Biochemist: The target is a helix-turn-helix domain protein from an unclassified Caudoviricetes virus, possibly just one domain of it: MQSIQTIVTRLVKNYLNNSGITQKTLAAALGITQPTLSRKLTGIRTWSLDELDQLIQIGVPIGLDVFGAAINEEYAQKESK

The starting binder is an antibody Fv, numbered sequentially along each chain: VH: EVQLVESGGGLVQPGGSLRLSCVASGFTFSSYEMNWVRQAPGKGLEWLSYITRGGIFRYYADSVKGRFTISRDNAKNSMYLQMNSLRAEDTAVYYCVREIIIKGIIYDTHWFDSWGQGTLVTVSS VL: DIVMTQSPLSLPVTPGEPASISCRSSQSDEDDEDLSADWYLQKPGQSPQLLIYLASTRASGVPDRFSGSGSGTDFTLKISRVEAEDVGVYYCMQFGSLYTFGQGTRLEIK

Predicted starting complex, target first:
């Protein structure tokens, strides 16, 4: 199971790889600097709700299933132990 | 040889509109992000706007946001700047600028490698 | 919203002597310590040209008397021996949050 933060980070990395968007442009879309974006991509900083909204608007596939998957994985880990 | 040729500058009254054009040659225009930069007479450089290769993302300096619109037509190797609600402080030489991007460790490096000759816009009563 | 502040704004130099130009970015939070900068020269009557990118890397064709250094919020351009052809206005530019130029430093021969 992955946290919501980890899942969102993976989706953003996939978006960077698949869309051809630059880190400069993604940072501009989120209203943050490139160093701040780099720290979010490495997990040092978390994504805010406002940033999730912007990510959804530009086409990052953050849906309700992302939140459900994180919860289900944590539950599954507790059951298997 | 990389060439960027701006046109469409001139004299316009405050509140008026003007459309600048930039025609590119000597490179694959659709593969590059493009920028507008201006310089008021006797003053420094001011970045205004950029547009991504496909034209999907467009960003502006606060000084022109809501008044200026950048666009491009890759089939015509052209970039445009629509300027509305012009003010006296918009008087400047406007440069069309090609951007080079190098992938970096912390973040991508960007610089302006090719500049046009500029086109003068004068906003005066 | 990042402001780039250059110093000095005017720099008269005797030919053959060194020159140094500083550029400082404004800092809104701790992440801005990783910002970087480029340096441009605008010679009289010309469009700007790149001198230094990523704070310290010389562009192709730039003489090695030009050097850039610094990181985070403080950047420096140095010319080890000023020549007459170096006259013009020098600009730093940040590219971490869109783009912002410094005010320019006019280098003149005295």
């Amino acid at each position: 199971m992955q946290s919501i933060q980890t899942i969102v980070t993976r989706l953003v990395k996939n978006y960077l790889n698949n869309s051809g968007i630059t880190q400069k442009t993604l940072a501009a879309a989120l209203g943050i600097t490139q160093p701040t974006l780099s720290r979010k991509l490495t997990g040092i900083r978390t994504w805010s709700l406002d940033e999730l909204d912007q990510l959804i608007q530009i086409g990052v596939p953050i849906g309700l299933d992302v939140f459900g998957a994180a919860i289900n994985e944590e539950y599954a880990q507790k059951e298997s132990k | 040889e990389v060439q960027l040729v701006e046109s469409g500058g001139g004299l316009v009254q405050p509140g008026g509109s003007l459309r600048l054009s930039c025609v590119a040659s000597g490179f694959t225009f659709s593969s590059y992000e493009m920028n507008w930069v201006r310089q008021a007479p006797g003053k420094g450089l001011e970045w205004l706007s950029y547009i991504t290769r496909g034209g999907i993302f467009r960003y502006y300096a606060d000084s022109v946001k809501g008044r200026f619109t950048i666009s491009r037509d890759n089939a015509k190797n052209s970039m445009y700047l629509q300027m509305n609600s012009l003010r006296a402080e918009d008087t400047a030489v406007y440069y069309c600028v090609r951007e080079i991007i190098i992938k970096g460790i912390i973040y991508d490096t960007h610089w302006f490698d090719s500049w046009g000759q500029g086109t003068l816009v004068t906003v005066s009563s | 919203d990042i402001v780039m502040t250059q110093s000095p704004l005017s720099l008269p130099v005797t030919p053959g002597e060194p020159a140094s130009i500083s550029c400082r970015s404004s800092q809104s939070d701790e992440d801005d310590e990783d910002l970087s900068a480029d340096w441009y020269l605008q010679k009289p009557g010309q469009s700007p040209q790149l001198l230094i990118y990523l704070a310290s890397t010389r562009a192709s064709g730039v003489p090695d008397r030009f050097s850039g250094s610094g990181s985070g919020t403080d950047f420096t351009l140095k010319i080890s021996r000023v020549e007459a052809e170096d006259v013009g206005v020098y600009y730093c530019m940040q590219f971490g949050s869109l783009y912002t130029f410094g005010q320019g430093t006019r280098l003149e021969i005295k």

Where does it sit?

Structural biologist: Mainly over target residues G20 to R45, a stretch of helices and loops. Heavy-chain loops cover the region around K24 and T25, light-chain CDR-L1 faces T36, R39 and R45, and both chains reach Q34 and P35. All structures and binding effects here are model predictions, and experiments might show something different.

Biochemist: Take light-chain S97D + Y99W. In CDR-L3, S97 rests against target T33, while Y99 packs against and hydrogen-bonds to target K24. What happens?

Structural biologist: Computed binding drops sharply. D97 only grazes I32 and T33, and W99 still lies against K24 but without the hydrogen bond. Light-chain G96 also loses its backbone bond to Q34. Losing the tyrosine hydroxyl may hurt, as may a charge beside an uncharged loop.

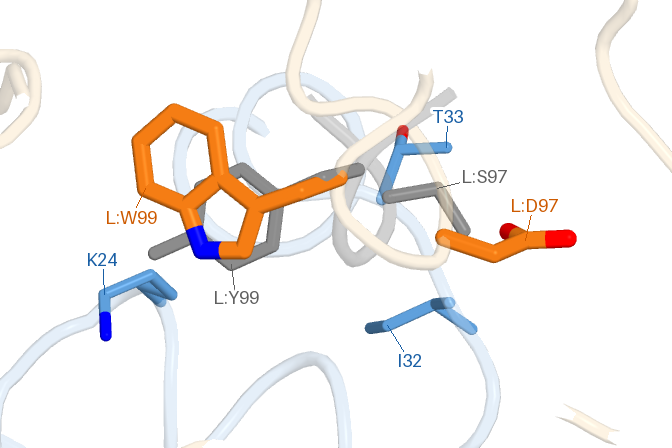
Light-chain S97D + Y99W near target K24, I32 and T33, with old side chains gray, new ones orange and target residues blue. In every panel, a dashed line is a polar contact in that particular model; only those that persist from model to model count as bonds in the text.

Biochemist: What about heavy-chain E33Y + light-chain G96H? E33, in CDR-H1, forms a salt bridge with target K24, and G96 bonds backbone to backbone with target Q34.

Structural biologist: The calculation strongly disfavors it. It finds no reliable binding arrangement, so there are no new contacts to read. Taking a negative charge away from the lysine is a plausible cause, though the histidine could contribute.

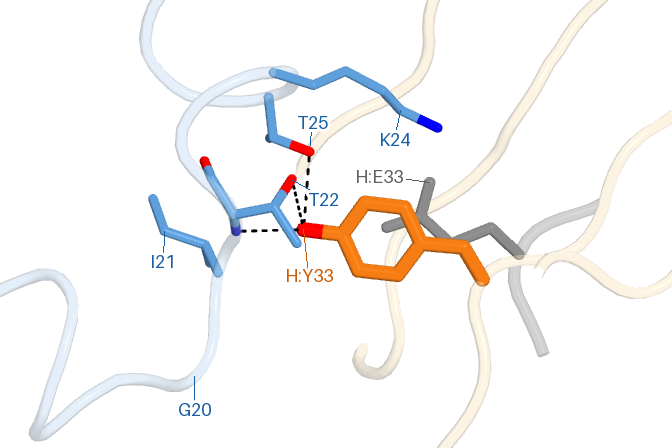
Heavy-chain E33Y with target G20, I21, T22, K24 and T25.

Biochemist: Next is heavy-chain Y50G + light-chain D34N. Y50, in CDR-H2, lies against target K24 and hydrogen-bonds to T25. D34, in CDR-L1, touches target P35 and pairs with R39.

Structural biologist: Computed binding falls a long way, and again the complex cannot be placed with confidence. Glycine removes a whole ring and asparagine removes a charge, so support probably weakens on both sides of the site.

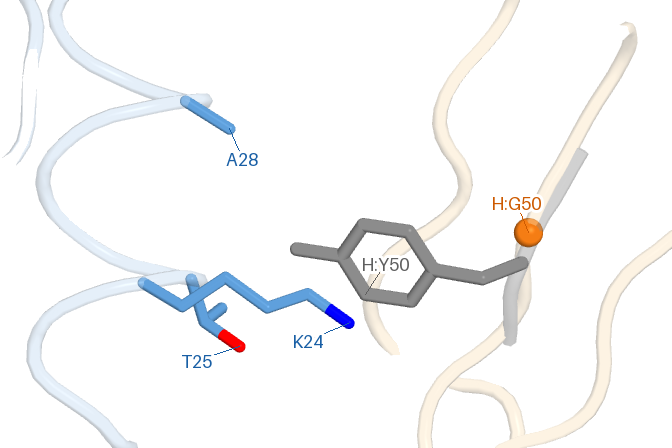
Heavy-chain Y50G with target K24, T25 and A28.

Biochemist: In CDR-H3, Y107 covers target Q34 and P35, and H110 leans on target K24. How does heavy-chain Y107S + H110G fare?

Structural biologist: It is disfavored by the calculation. S107 reaches Q34 but not P35, and G110 has no lasting contact. Heavy-chain K103 picks up T22, but that apparently does not replace the surface the rings supplied.

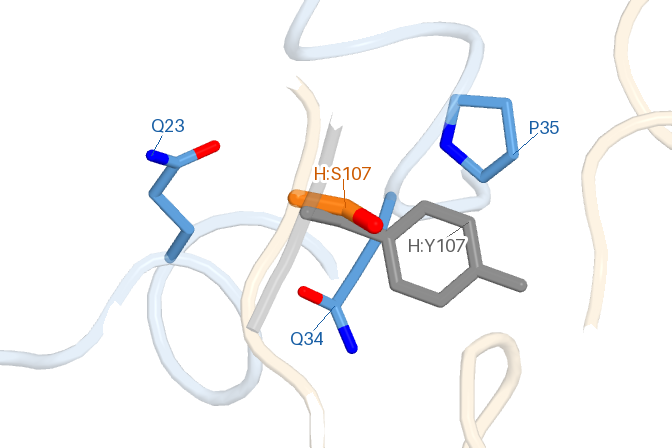
Heavy-chain Y107S with target Q23, Q34 and P35.

Biochemist: And light-chain D34V + L98P? D34 has its contacts with target P35 and R39, while L98, in CDR-L3, just brushes target A28.

Structural biologist: Computed binding goes down. V34 loses the salt bridge and hardly meets P35, P98 makes no consistent contact, and some heavy-chain packing on T25, Q34 and I58 disappears. As with D34N, the arginine probably misses its acidic partner, although proline could also distort CDR-L3.

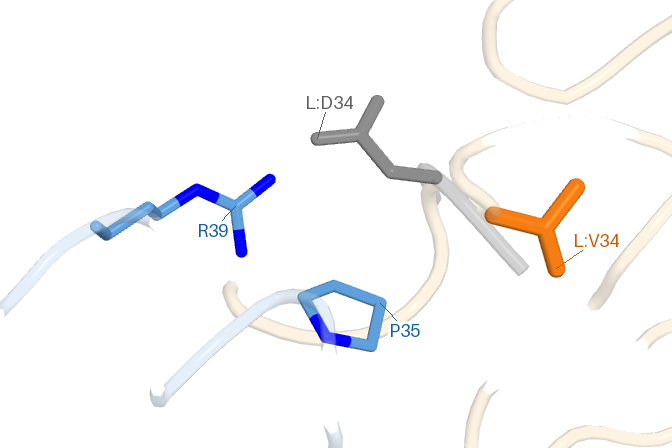
Light-chain D34V with target P35 and R39.

Biochemist: Light-chain L35R + Y99I changes the CDR-L1 leucine against target P35 and the tyrosine bonded to target K24. What is the result?

Structural biologist: The calculation disfavors it. R35 still packs against P35, but I99 scarcely reaches K24. Like tryptophan, isoleucine cannot accept a hydrogen bond from lysine. The added positive charge may also suit this basic part of the target poorly.

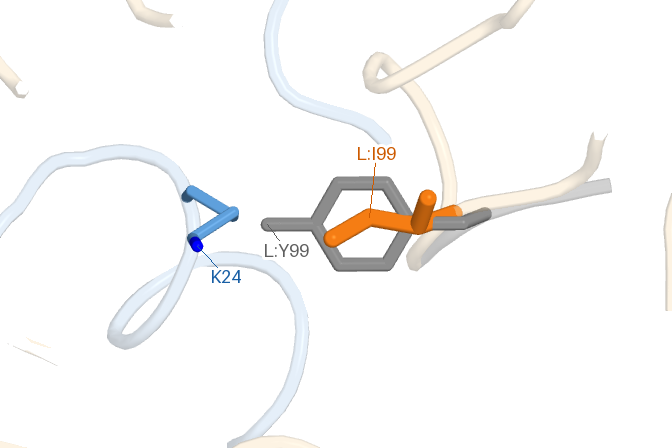
Light-chain Y99I with target K24.

Biochemist: Now light-chain D29L + L35I, both in CDR-L1. D29 only skims target T36, and L35 sits against target P35.

Structural biologist: There is a large fall in computed binding. L29 merely grazes P35, and I35 has no stable contact. Light-chain D31 loses T36, and heavy-chain D108 loses its bond to Q34, though H110 gains one. Isoleucine branches closer to the backbone than leucine, so either that shape or the lost charge may shift the loop.

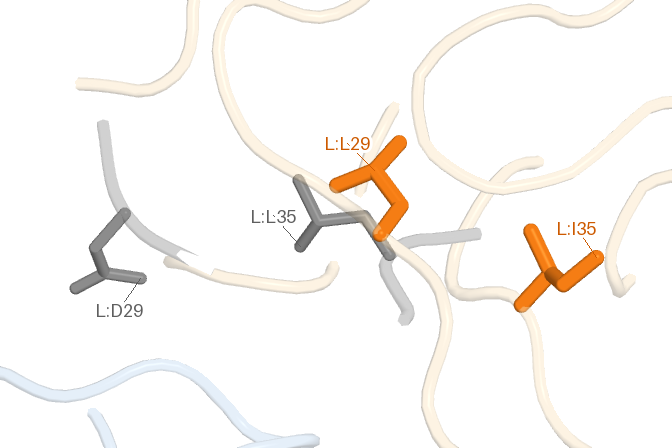
Light-chain D29L + L35I, with the old binder laid onto the new pose and no target residue near enough to draw.

Biochemist: Light-chain D31 hydrogen-bonds to target T36 and forms salt bridges with R39 and R45, packing against all of them. G96 has its backbone bond to target Q34. What does light-chain D31Y + G96Y do?

Structural biologist: Computed binding goes down. Y31 spreads over P35, T36, R39 and R45 and hydrogen-bonds to R45, while Y96 keeps the backbone bond and adds P35. The salt bridges are gone, though, which suggests that extra packing is a poor substitute for charge beside these arginines.

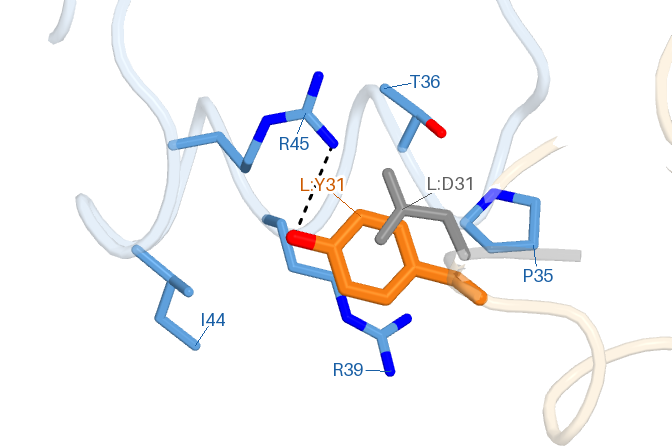
Light-chain D31Y with target P35, T36, R39, I44 and R45.

Biochemist: Consider heavy-chain E99N + light-chain D31G. E99, in CDR-H3, pairs with target K24, and D31 engages target T36, R39 and R45.

Structural biologist: This variant is heavily disfavored by the calculation. N99 is only marginally in touch with K24, as is G31 with P35, T36 and R39. Light-chain G96 also lets go of Q34. The likely cost is losing charge pairing at both basic patches at once.

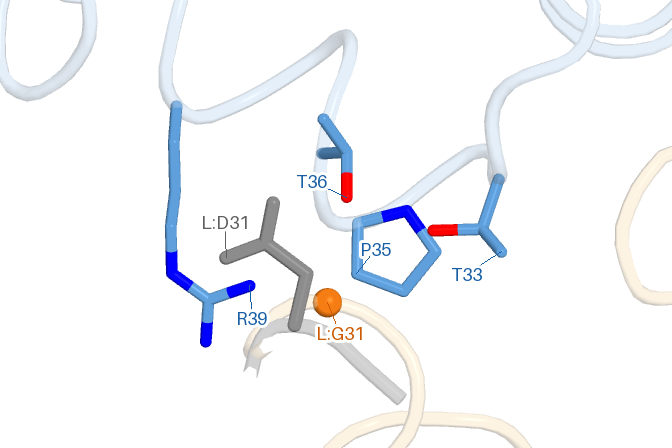
Light-chain D31G with target T33, P35, T36 and R39, the old binder laid onto the new pose.

Biochemist: What about heavy-chain I106G + light-chain S97Y? I106, in CDR-H3, bonds to target S38 through its backbone, and S97 rests against target T33.

Structural biologist: Computed binding goes up, and this becomes the best design so far. G106 keeps the S38 bond, which needs no side chain. Y97 extends across G31, I32 and T33. A broad, neutral ring plausibly covers that loop better than serine or aspartate, although glycine's share cannot be separated out.

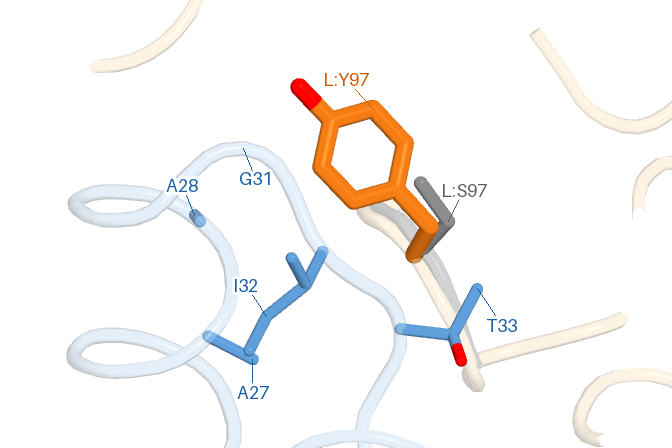
Light-chain S97Y with target A27, A28, G31, I32 and T33.

Biochemist: On that design comes heavy-chain Y107F + light-chain F95N. Y107 covers target Q34 and P35, and the backbone of F95, in CDR-L3, bonds to Q34.

Structural biologist: The calculation favors it, so both mutations join the best design so far. F107 stays against Q34, gives up P35 and gains a backbone bond to Q23, while N95 hardly touches Q34. Heavy-chain I101 gains packing on K24 and light-chain L35 on T33, but light-chain Y99 loses its K24 packing and D32 a bond to T33. The hydroxyl at 107 seems dispensable, yet these trades do not clearly explain the gain.

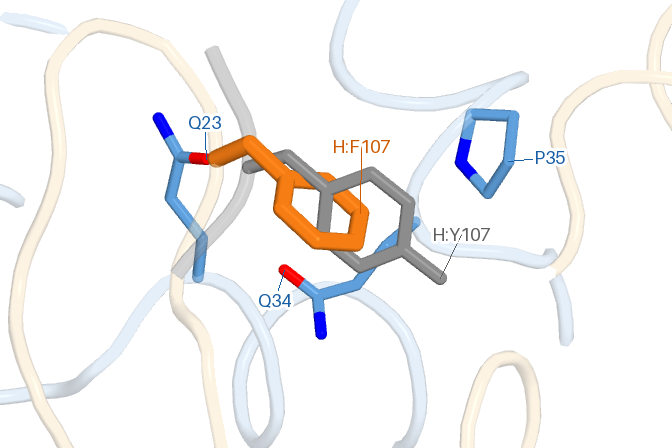
Heavy-chain Y107F with target Q23, Q34 and P35.

Biochemist: From there, heavy-chain D108N + light-chain L35Q? D108, in CDR-H3, packs against target Q23, bonds to its backbone, and uses its own backbone to bond to Q34. L35 now touches target T33 and P35.

Structural biologist: Computed binding declines. N108 keeps those bonds and adds one to the K24 backbone, but loses the Q23 packing. Q35 makes only glancing contact with T33 and P35, and heavy-chain I101 leaves K24. Poorer packing, or less negative charge near the lysine, may outweigh the extra bond.

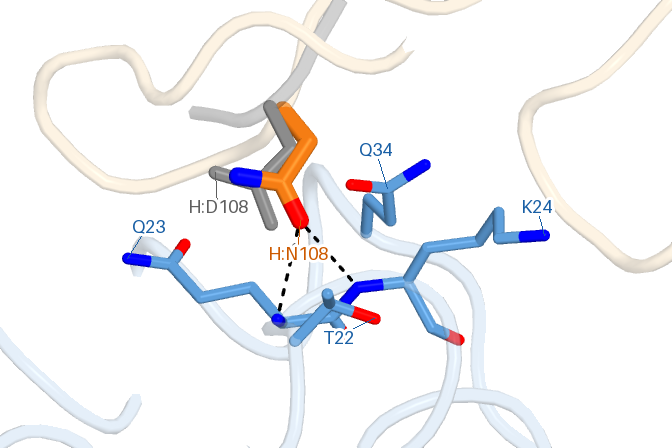
Heavy-chain D108N with target T22, Q23, K24 and Q34.

Biochemist: Then heavy-chain F107N + light-chain Y99N. F107 contacts target Q23 and Q34, and Y99 hydrogen-bonds to target K24.

Structural biologist: Computed binding goes down steeply. N107 only skims Q23, Q34, P35 and S38. N99 keeps the K24 bond, but heavy-chain E33 loses its salt bridge there and light-chain D31 its bond to T36. Together with Y107S, this hints that position 107 needs a ring. Tyrosine's bulk at 99 may also help organize the pocket around the lysine.

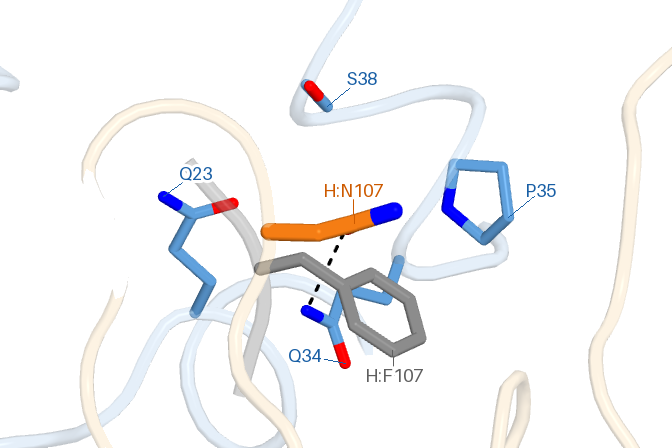
Heavy-chain F107N with target Q23, Q34, P35 and S38.

Biochemist: How about heavy-chain Y50R + D108N? Y50 hydrogen-bonds to target T25, and D108 engages target Q23 and Q34.

Structural biologist: It is strongly disfavored by the calculation, with no dependable pose. D108N still allowed a pose in its other pairing, so suspicion falls on the arginine, whose positive charge would sit near K24.

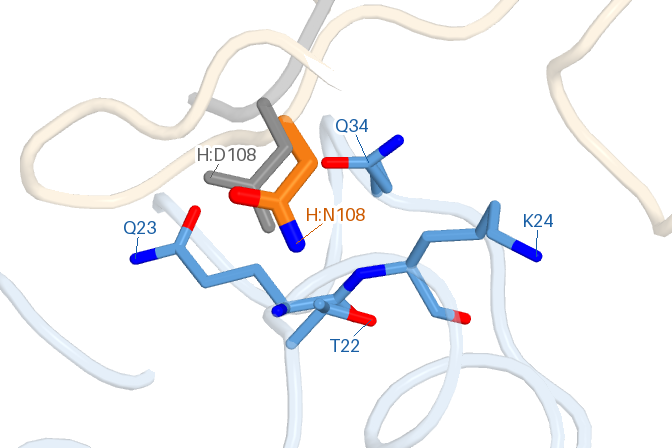
Heavy-chain D108N with target T22, Q23, K24 and Q34, the variant laid onto the earlier design's pose.

Biochemist: And heavy-chain Y50W + K103G? Y50 has that bond to target T25, and K103, in CDR-H3, lies against target T22.

Structural biologist: Computed binding goes down. W50 packs against K24, T25 and A28 but lacks the hydrogen bond. G103 has no persistent contact, and heavy-chain D108 loses its Q23 packing. A larger ring may not make up for tyrosine's hydroxyl, though the missing lysine could matter too.

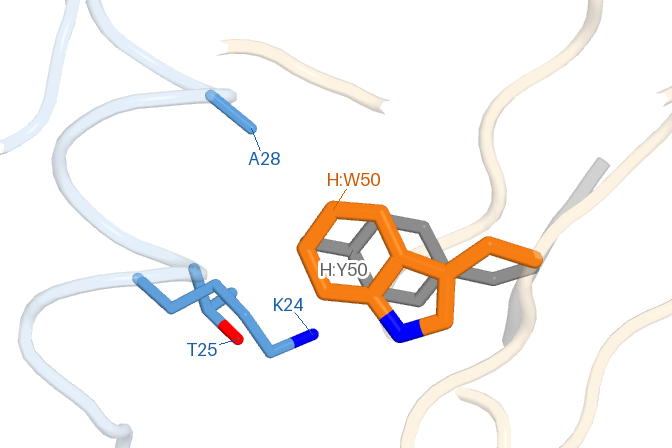
Heavy-chain Y50W with target K24, T25 and A28.

Biochemist: Which design is best overall?

Structural biologist: The one carrying heavy-chain I106G + Y107F and light-chain F95N + S97Y. Its computed binding is better than the starting design's, and its predicted interface is moderately confident. Its sequence is: VH: EVQLVESGGGLVQPGGSLRLSCVASGFTFSSYEMNWVRQAPGKGLEWLSYITRGGIFRYYADSVKGRFTISRDNAKNSMYLQMNSLRAEDTAVYYCVREIIIKGIGFDTHWFDSWGQGTLVTVSS VL: DIVMTQSPLSLPVTPGEPASISCRSSQSDEDDEDLSADWYLQKPGQSPQLLIYLASTRASGVPDRFSGSGSGTDFTLKISRVEAEDVGVYYCMQNGYLYTFGQGTRLEIK

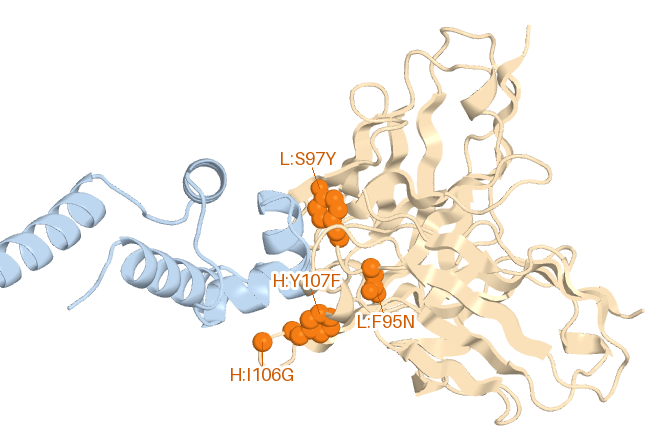
The whole final complex, with the target pale blue, the binder pale orange and side chains that differ from the start as orange spheres.

Biochemist: So what does this target want from a binder?

Structural biologist: Every mutation came paired, so individual preferences are inferences. The predictions favor acidic side chains at both basic patches: heavy-chain E33 and E99 for target K24, and light-chain D31 and D34 for R39, with D31 also reaching R45. They favor tyrosines at heavy-chain 50 and light-chain 99, hydrogen-bonded to T25 and K24.

Between the patches, they favor a ring at heavy-chain 107 against Q34, aspartate at heavy-chain 108 beside Q23, leucine at light-chain 35 against T33 and P35, and tyrosine at light-chain 97 over G31 to T33. Light-chain G96 supplies a backbone bond to Q34, and heavy-chain F57 and Y59 supply further packing, though those last positions go untested.

The predictions argue against neutralizing the acids, adding positive charge near the basic patches, shrinking the rings at heavy-chain 50 and 107 or light-chain 99, and trading a salt bridge or hydrogen bond for bulk alone.